# Tuning a nanobody against a Bacillaceae VOC family protein

The starting design is a nanobody that sits mainly against two loops of its target, a VOC family protein from Bacillaceae. All structures and binding effects described here are computed, and none has been measured.

Target: MEQLAFVVKDLDAAADAYSKLLGVEKPPIIHSGSADITNVIYKGKPTEGKSKYMFINTPLIQIELIEPGESPCTWKDHLETYGEGVHHISFVVKDMEAKMKMLEEMGYPVIQTGNFFNGKGRYAYMDTKATFKVIIELLERYDE

Starting nanobody: EVQLVESGGGLVQAGGSLRLSCVASGISLKSDILAWYRQPPGNERDWVATIYGGVTSEADSVKGRFTVSRDNAKNTLYLQMNSLEPEDTATYYCWDNDRQIWGQGTLVTVSS

Predicted complex (target, then binder):
Amino acid sequence: MEQLAFVVKDLDAAADAYSKLLGVEKPPIIHSGSADITNVIYKGKPTEGKSKYMFINTPLIQIELIEPGESPCTWKDHLETYGEGVHHISFVVKDMEAKMKMLEEMGYPVIQTGNFFNGKGRYAYMDTKATFKVIIELLERYDE
Amino acid sequence: EVQLVESGGGLVQAGGSLRLSCVASGISLKSDILAWYRQPPGNERDWVATIYGGVTSEADSVKGRFTVSRDNAKNTLYLQMNSLEPEDTATYYCWDNDRQIWGQGTLVTVSS
Repeated sequence: MEQLAFVVKDLDAAADAYSKLLGVEKPPIIHSGSADITNVIYKGKPTEGKSKYMFINTPLIQIELIEPGESPCTWKDHLETYGEGVHHISFVVKDMEAKMKMLEEMGYPVIQTGNFFNGKGRYAYMDTKATFKVIIELLERYDE
Repeated sequence: EVQLVESGGGLVQAGGSLRLSCVASGISLKSDILAWYRQPPGNERDWVATIYGGVTSEADSVKGRFTVSRDNAKNTLYLQMNSLEPEDTATYYCWDNDRQIWGQGTLVTVSS
């Protein structure tokens, strides 16, 4: 497991609270890139998925804080349906298409895909919450 | 040991410009998430700007005046500061979020 991620209403307040609790520096804000960089596909349709992010690195796991904007996306849907809280846990995989197909055959289709802002990888959110009580995110990093 | 070294600070008149540089010593600056922070005299360190791949973000107080960029060939992170105001007076630090390290800081003083 690589990452644990939360959707929040107020990114700055959540980051401040987590940084104080963990005794770390409050991380810098990252705003979503443009759609041509992010290529977000939500429930089969392109979306801007505008959001703000912060990443808190710990020795064993990364914490991601996400404040969704107004665009349709899995983060906004979660915030509207369940409120603030855990959205996903992440795993780095090699063949993401093969893993997505495996999860689809098990009954867990893809909710959303997108590109990393640096162009060096991509992600997929799988519809796993009903069974595993959390969304499973697949991360595929391209070789350098 | 990796160290970040800021330079380019100094005294400047309000309305002026400065370009800050941050160079990693000992190894290349390969981190994906790099940022600038500033610490005004007697205050806490505040976020200024972030660069992550092809995406930049700026604090509202500096948006339109400050531009963050990087040059991987020169192993350098930059902050171009334009239309400087006395409220921009601070020690400026670069931050490598991947490695969780600070630079040593460079002082910028903006006089009226």

Numbering runs sequentially along each chain, without an antibody scheme. The nanobody's Ala35, Trp47, Thr50, Trp95 and Asn97 gather around target Pro28, while its Tyr37, Thr50 and Ser57 hydrogen-bond to the backbone of the same loop. CDR2 reaches a second target loop at Phe117 and Asn118.

Every change is to the nanobody. Each variant is built on and compared with the incumbent, the best design up to that point.

## 1. Asp32Pro

Asp32, in CDR1, makes no lasting contact with the target. With proline there, predicted affinity falls sharply, and the complex cannot be modelled reliably. Proline restricts the backbone and removes an amide hydrogen, so it may distort the loop that presents neighbouring Ile33.

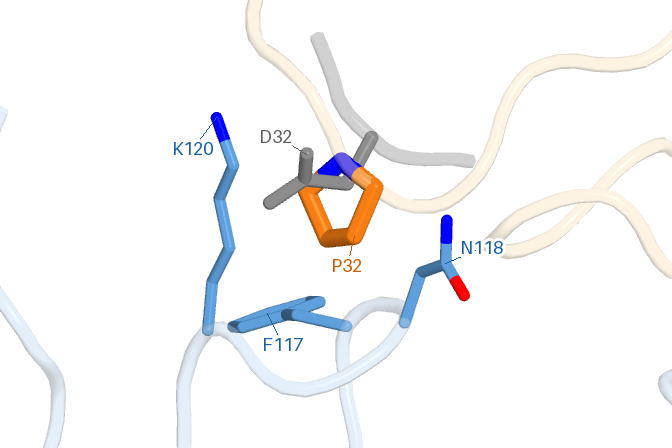
Asp32Pro near target Phe117, Asn118 and Lys120, with the old side chain gray, the new one orange and target residues blue. Each close-up shows one of several predicted models, with close polar atoms joined by dashes; the text counts only contacts that most of the models share.

## 2. Asp32Ser/Ser57Thr/Asn97Phe

Alongside Asp32, this variant alters CDR2's Ser57, which touches target His31 and hydrogen-bonds to its backbone, and CDR3's Asn97, which touches target Pro28 and bonds through its own backbone to target Asn57.

Predicted affinity drops steeply, leaving no dependable binding geometry. A branched threonine or bulky phenylalanine could crowd these polar contacts, but the three changes cannot be separated.

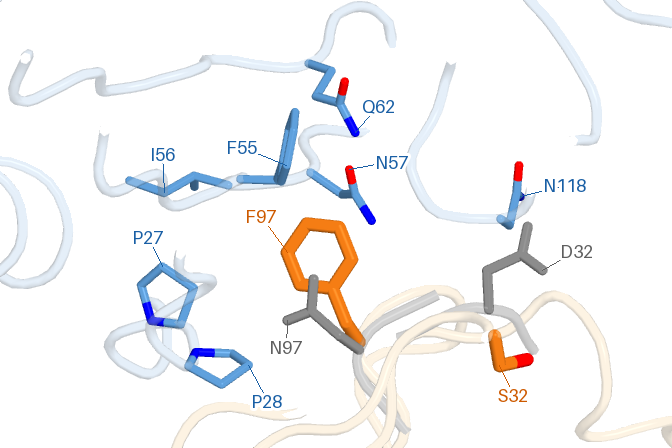
Asn97Phe and Asp32Ser overlaid on the earlier pose, with target Pro28, Phe55, Asn57 and Asn118.

## 3. Tyr52Ile/Val55Ile/Arg99Glu

In CDR2, Tyr52 lies against target Ile30, Phe117 and Asn118, and Val55 against target Gly33 and Phe117. CDR3's Arg99 has no regular partner.

Predicted affinity falls. Ile52 loses target Ile30, Ile55 meets target Ile37 instead, and Glu99 remains unengaged. The nanobody shifts, gaining a few contacts but pulling Ala35 and Trp47 off target Pro28. The reshaped CDR2 probably seats it less well.

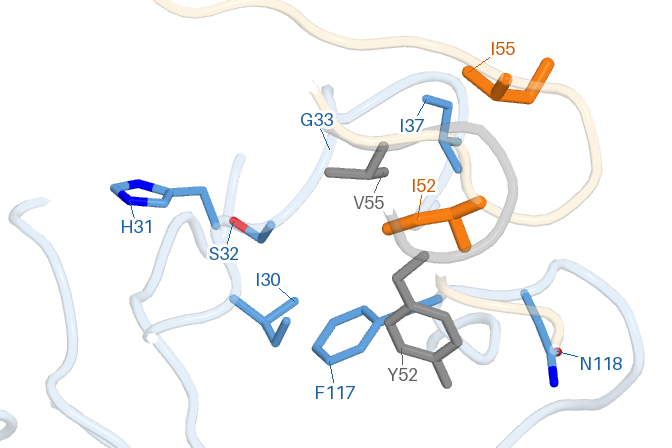
Tyr52Ile and Val55Ile among target Ile30, Gly33, Ile37, Phe117 and Asn118.

## 4. Ser28Thr/Gly54Phe/Asn97Gln

CDR1's Ser28 makes no consistent contact, CDR2's Gly54 only grazes target Ile37 and Phe117, and Asn97 lies by target Pro28 and Asn57.

Predicted affinity rises, and this variant becomes the incumbent. Phe54 rests on target Ile37 and Asn118 and forms a backbone-to-backbone hydrogen bond with target Phe117. Gln97 keeps target Pro28 and now bonds to the backbone of target Phe55, while Thr28 finds no partner. A ring covering exposed surface and an amide with longer reach are both plausible contributors, though neither is isolated.

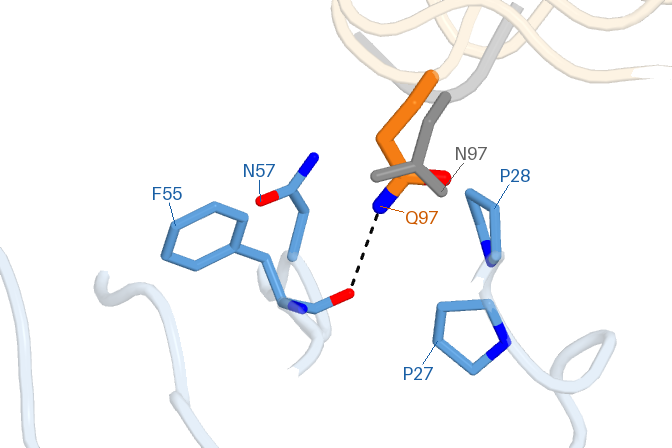
Asn97Gln beside target Pro27, Pro28, Phe55 and Asn57.

## 5. Tyr52Thr/Phe54Tyr/Val55Thr

These CDR2 residues share target Phe117, with Tyr52 also touching target Ile30 and Asn118, Phe54 touching Ile37 and Asn118, and Val55 touching Gly33 and Ile37.

The result is a fall in predicted affinity. Thr52 loses target Asn118, Tyr54 adds target Gly119 but lacks the backbone bond, and Thr55 merely brushes the surface. Although Ile33 picks up target Phe117, the more polar trio seems a poorer cover for this largely hydrophobic patch.

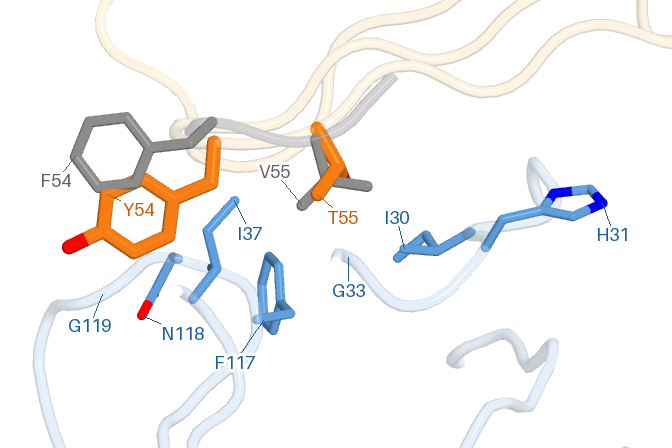
Phe54Tyr and Val55Thr near target Gly33, Ile37, Phe117, Asn118 and Gly119.

## 6. Tyr52Met

Tyr52 bridges the two target loops, from Ile30 to Phe117 and Asn118. Methionine brings a large fall in predicted affinity, and no trustworthy pose emerges. Since it stands alone, this change suggests that hydrophobicity is insufficient here: the broad, rigid tyrosine probably fills the space better than a flexible chain.

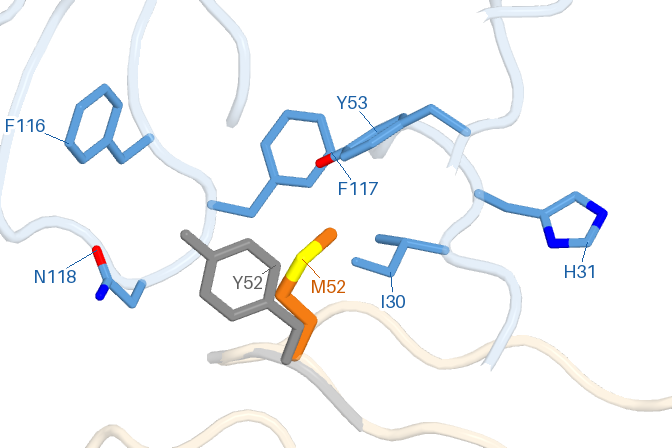
Tyr52Met overlaid on the earlier pose, with target Ile30, Phe117 and Asn118.

## 7. Trp95Tyr

Trp95, in CDR3, sits against target Pro28. Predicted affinity rises with tyrosine, which is carried forward in the new incumbent.

Tyr95 touches the same proline, and the only added encounter brings nanobody Lys30 near the like charge of target Lys120, so the contacts do not explain the gain. Aromatic rings suit proline, and the smaller one may simply fit better.

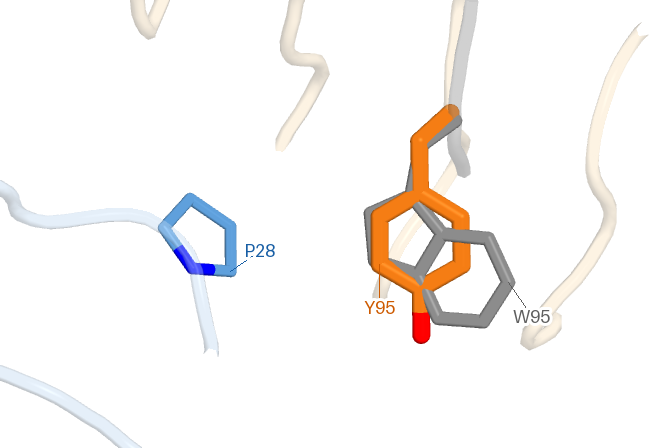
Trp95Tyr next to target Pro28.

## 8. Tyr52Ile/Phe54Gly/Gln97Asn

This variant replaces the bridging Tyr52 and restores the starting residues at two sites: Phe54, on target Ile37 and the Phe117 loop, and Gln97, on target Pro28 and Phe55.

Predicted affinity falls a long way. Ile52 loses target Asn118, Gly54 disengages, and Asn97 retains only target Pro28. Nanobody Val55 also leaves target Phe117, and nanobody Ser31 loses a backbone hydrogen bond to target Asn118. A weakened hold on the second loop likely accounts for much of the loss.

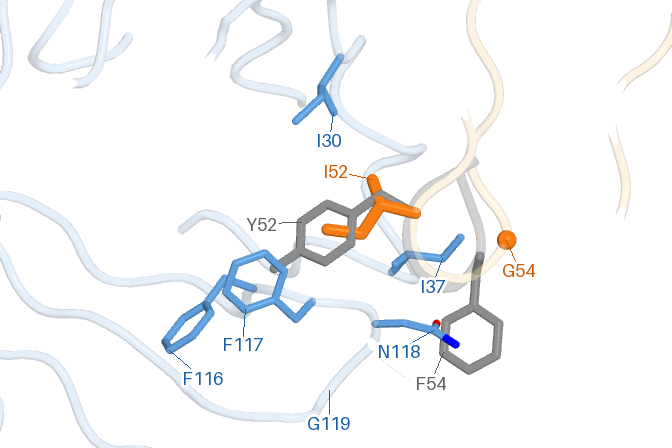
Tyr52Ile and Phe54Gly near target Ile30, Ile37, Phe117 and Asn118.

## 9. Ala35Leu/Ser57Arg/Tyr95Glu

Ala35 and Tyr95 both touch target Pro28, while Ser57 bonds to target His31. Together the changes cause a steep fall in predicted affinity, and the nanobody's placement becomes uncertain. Leucine or arginine could overfill a close contact, and glutamate would put a charge against the nonpolar proline. Any of these might be responsible.

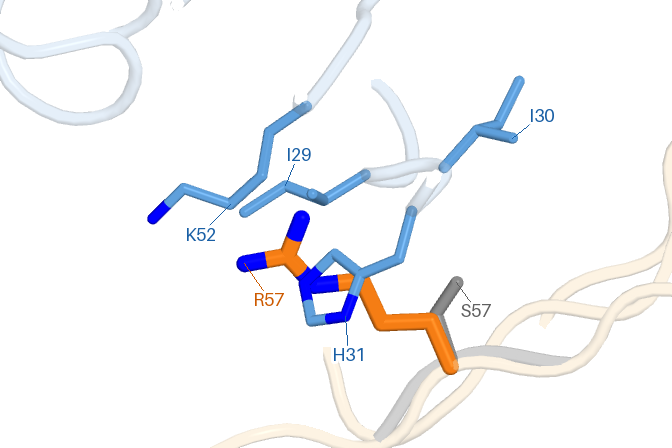
Ser57Arg overlaid on the earlier pose, with target Ile29, Ile30, His31 and Lys52.

## 10. Ser57Leu

Here Ser57, the partner of target His31, changes alone. Predicted affinity again falls heavily, with no credible pose. Leucine is bulkier and has no hydroxyl to offer the target backbone. Threonine does have one, yet it too appeared in a much lower-ranked variant, so small size may matter as well as polarity.

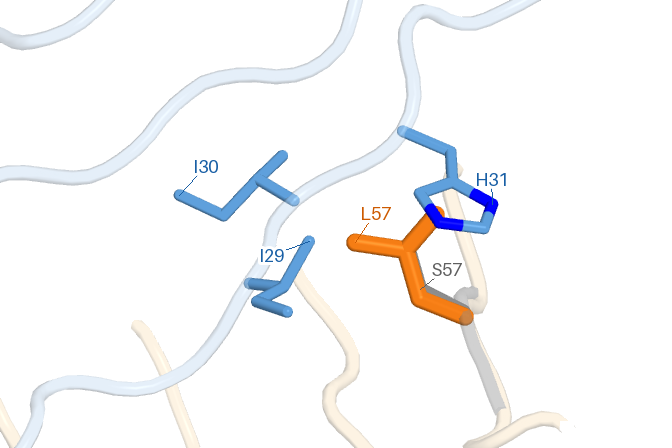
Ser57Leu overlaid on the earlier pose, with target Ile29, Ile30 and His31.

## 11. Lys30Ser

CDR1's Lys30 lies close to target Lys120, pairing two positive charges. Predicted affinity is essentially unchanged with serine, and the incumbent keeps its lysine. Ser30 makes no persistent contact. The repulsion was probably weak, as flexible lysines can turn toward water.

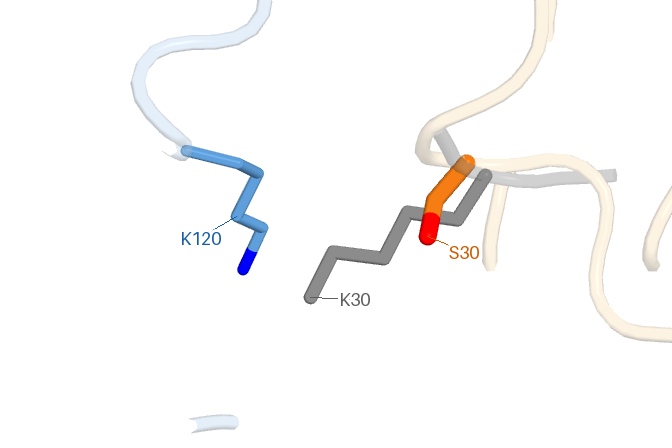
Lys30Ser near target Lys120.

## 12. Ile33Val/Tyr52Leu/Gln97Ile

CDR1's Ile33 touches target Ile30 and Phe55, Tyr52 shares that Ile30, and Gln97 bonds to the Phe55 backbone. Predicted affinity falls markedly, and no convincing complex forms. Valine and leucine would cover less surface, while isoleucine cannot make the side-chain hydrogen bond. Only position 52 has already proved sensitive by itself.

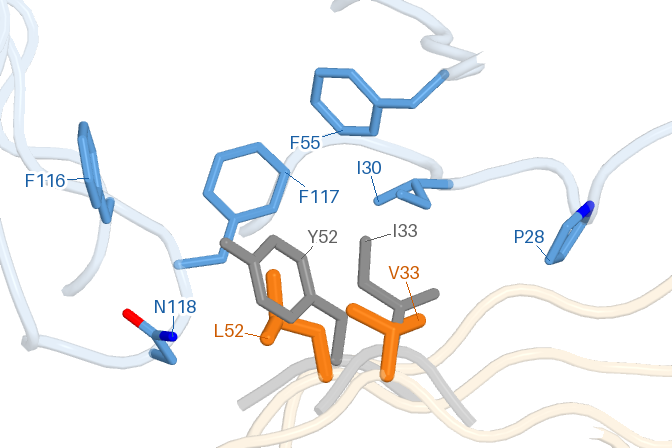
Tyr52Leu and Ile33Val overlaid on the earlier pose, with target Ile30, Phe55, Phe117 and Asn118.

## 13. Gln97Arg

Gln97 lies over target Pro28 and reaches the backbone of target Phe55. Arginine sends predicted affinity sharply down and leaves the pose unresolved. It can donate hydrogen bonds, but its length and charge probably suit this site less than a compact, neutral amide.

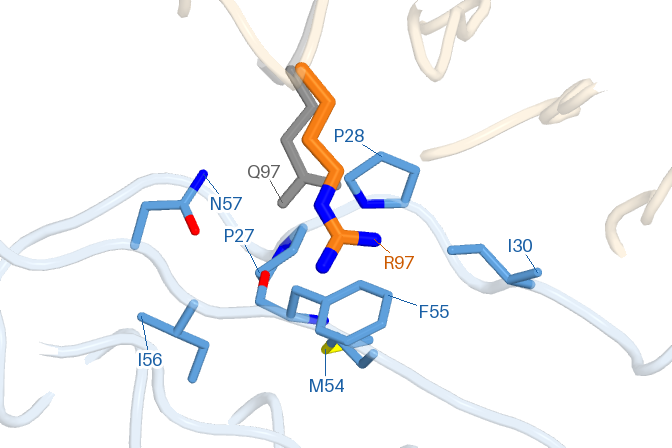
Gln97Arg overlaid on the earlier pose, with target Pro28, Phe55 and Asn57.

## 14. Ser31Lys/Ile33Tyr/Phe54Asp

Ser31 bonds through its backbone to target Asn118, Ile33 touches target Ile30 and Phe55, and Phe54 covers target Ile37 and Asn118. A large fall in predicted affinity follows, without a reliable pose. Tyrosine may be too big for its niche, and aspartate swaps a nonpolar ring for a charge, but the individual effects are unknown.

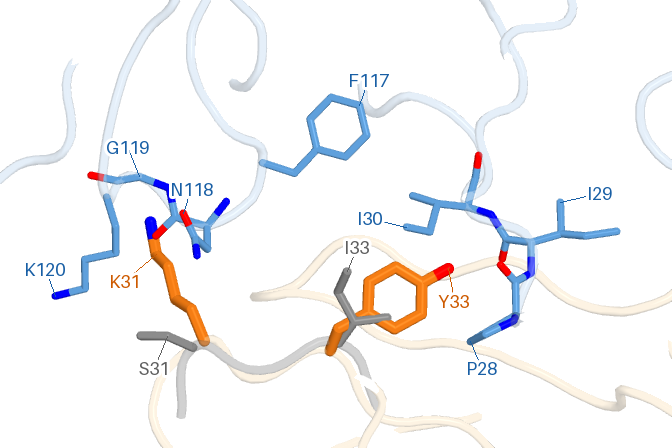
Ile33Tyr and Ser31Lys overlaid on the earlier pose, with target Ile30, Phe117, Asn118 and Lys120.

## 15. Phe54Gln

Phe54 rests on target Ile37 and Asn118, its backbone bonded to target Phe117. With glutamine, predicted affinity falls steeply and the binding mode is left in doubt. Glutamine could in principle make the same backbone bond, so the ring itself appears to matter, perhaps by burying surface and steadying CDR2.

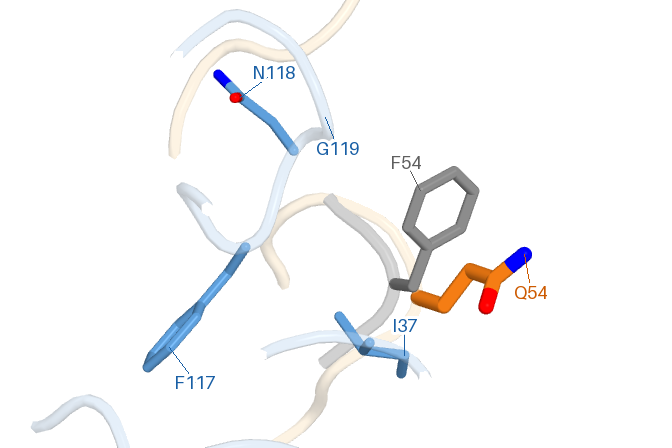
Phe54Gln overlaid on the earlier pose, with target Ile37, Phe117, Asn118 and Gly119.

## The best design and what the target wants

Variant 7 is the best overall, carrying Ser28Thr/Gly54Phe/Trp95Tyr/Asn97Gln. Its predicted affinity is far above that of the start, although confidence in the modelled interface is only moderate.

Final nanobody: EVQLVESGGGLVQAGGSLRLSCVASGITLKSDILAWYRQPPGNERDWVATIYGFVTSEADSVKGRFTVSRDNAKNTLYLQMNSLEPEDTATYYCYDQDRQIWGQGTLVTVSS

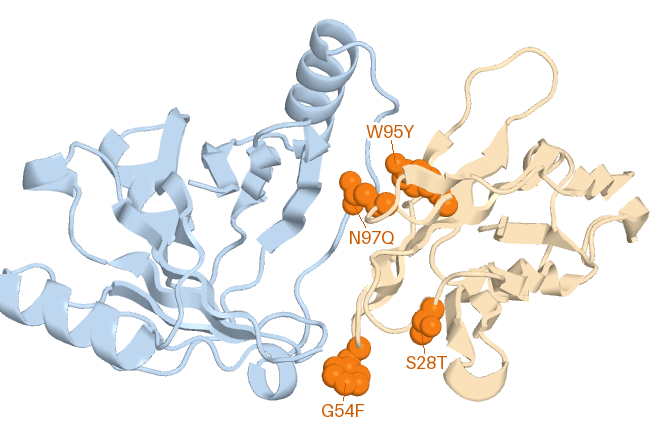
The final complex, with the target pale blue, the nanobody pale orange and side chains that differ from the start as orange spheres.

The predictions favor a close fit around target Pro28, with tyrosine at nanobody position 95 and a neutral glutamine at 97 that reaches the backbone of target Phe55. Over target Ile30, Ile37 and the Phe117 loop, they favor the rings of nanobody Tyr52 and Phe54. Against target His31, they favor a small hydrogen-bonding serine at nanobody position 57.

Nanobody Ile33, Ala35 and Val55 add nonpolar contacts, though none was changed alone. The final model also uses unaltered Tyr37, Trp47 and Thr50 along the Pro28 loop, and a salt bridge from nanobody Arg45 to target Glu25.

On the nanobody, the predictions argue against proline at 32, nonaromatic residues at 52 or 54, bulk at 57 and a long, charged side chain at 97. Removing the charge at 30 brings no predicted benefit.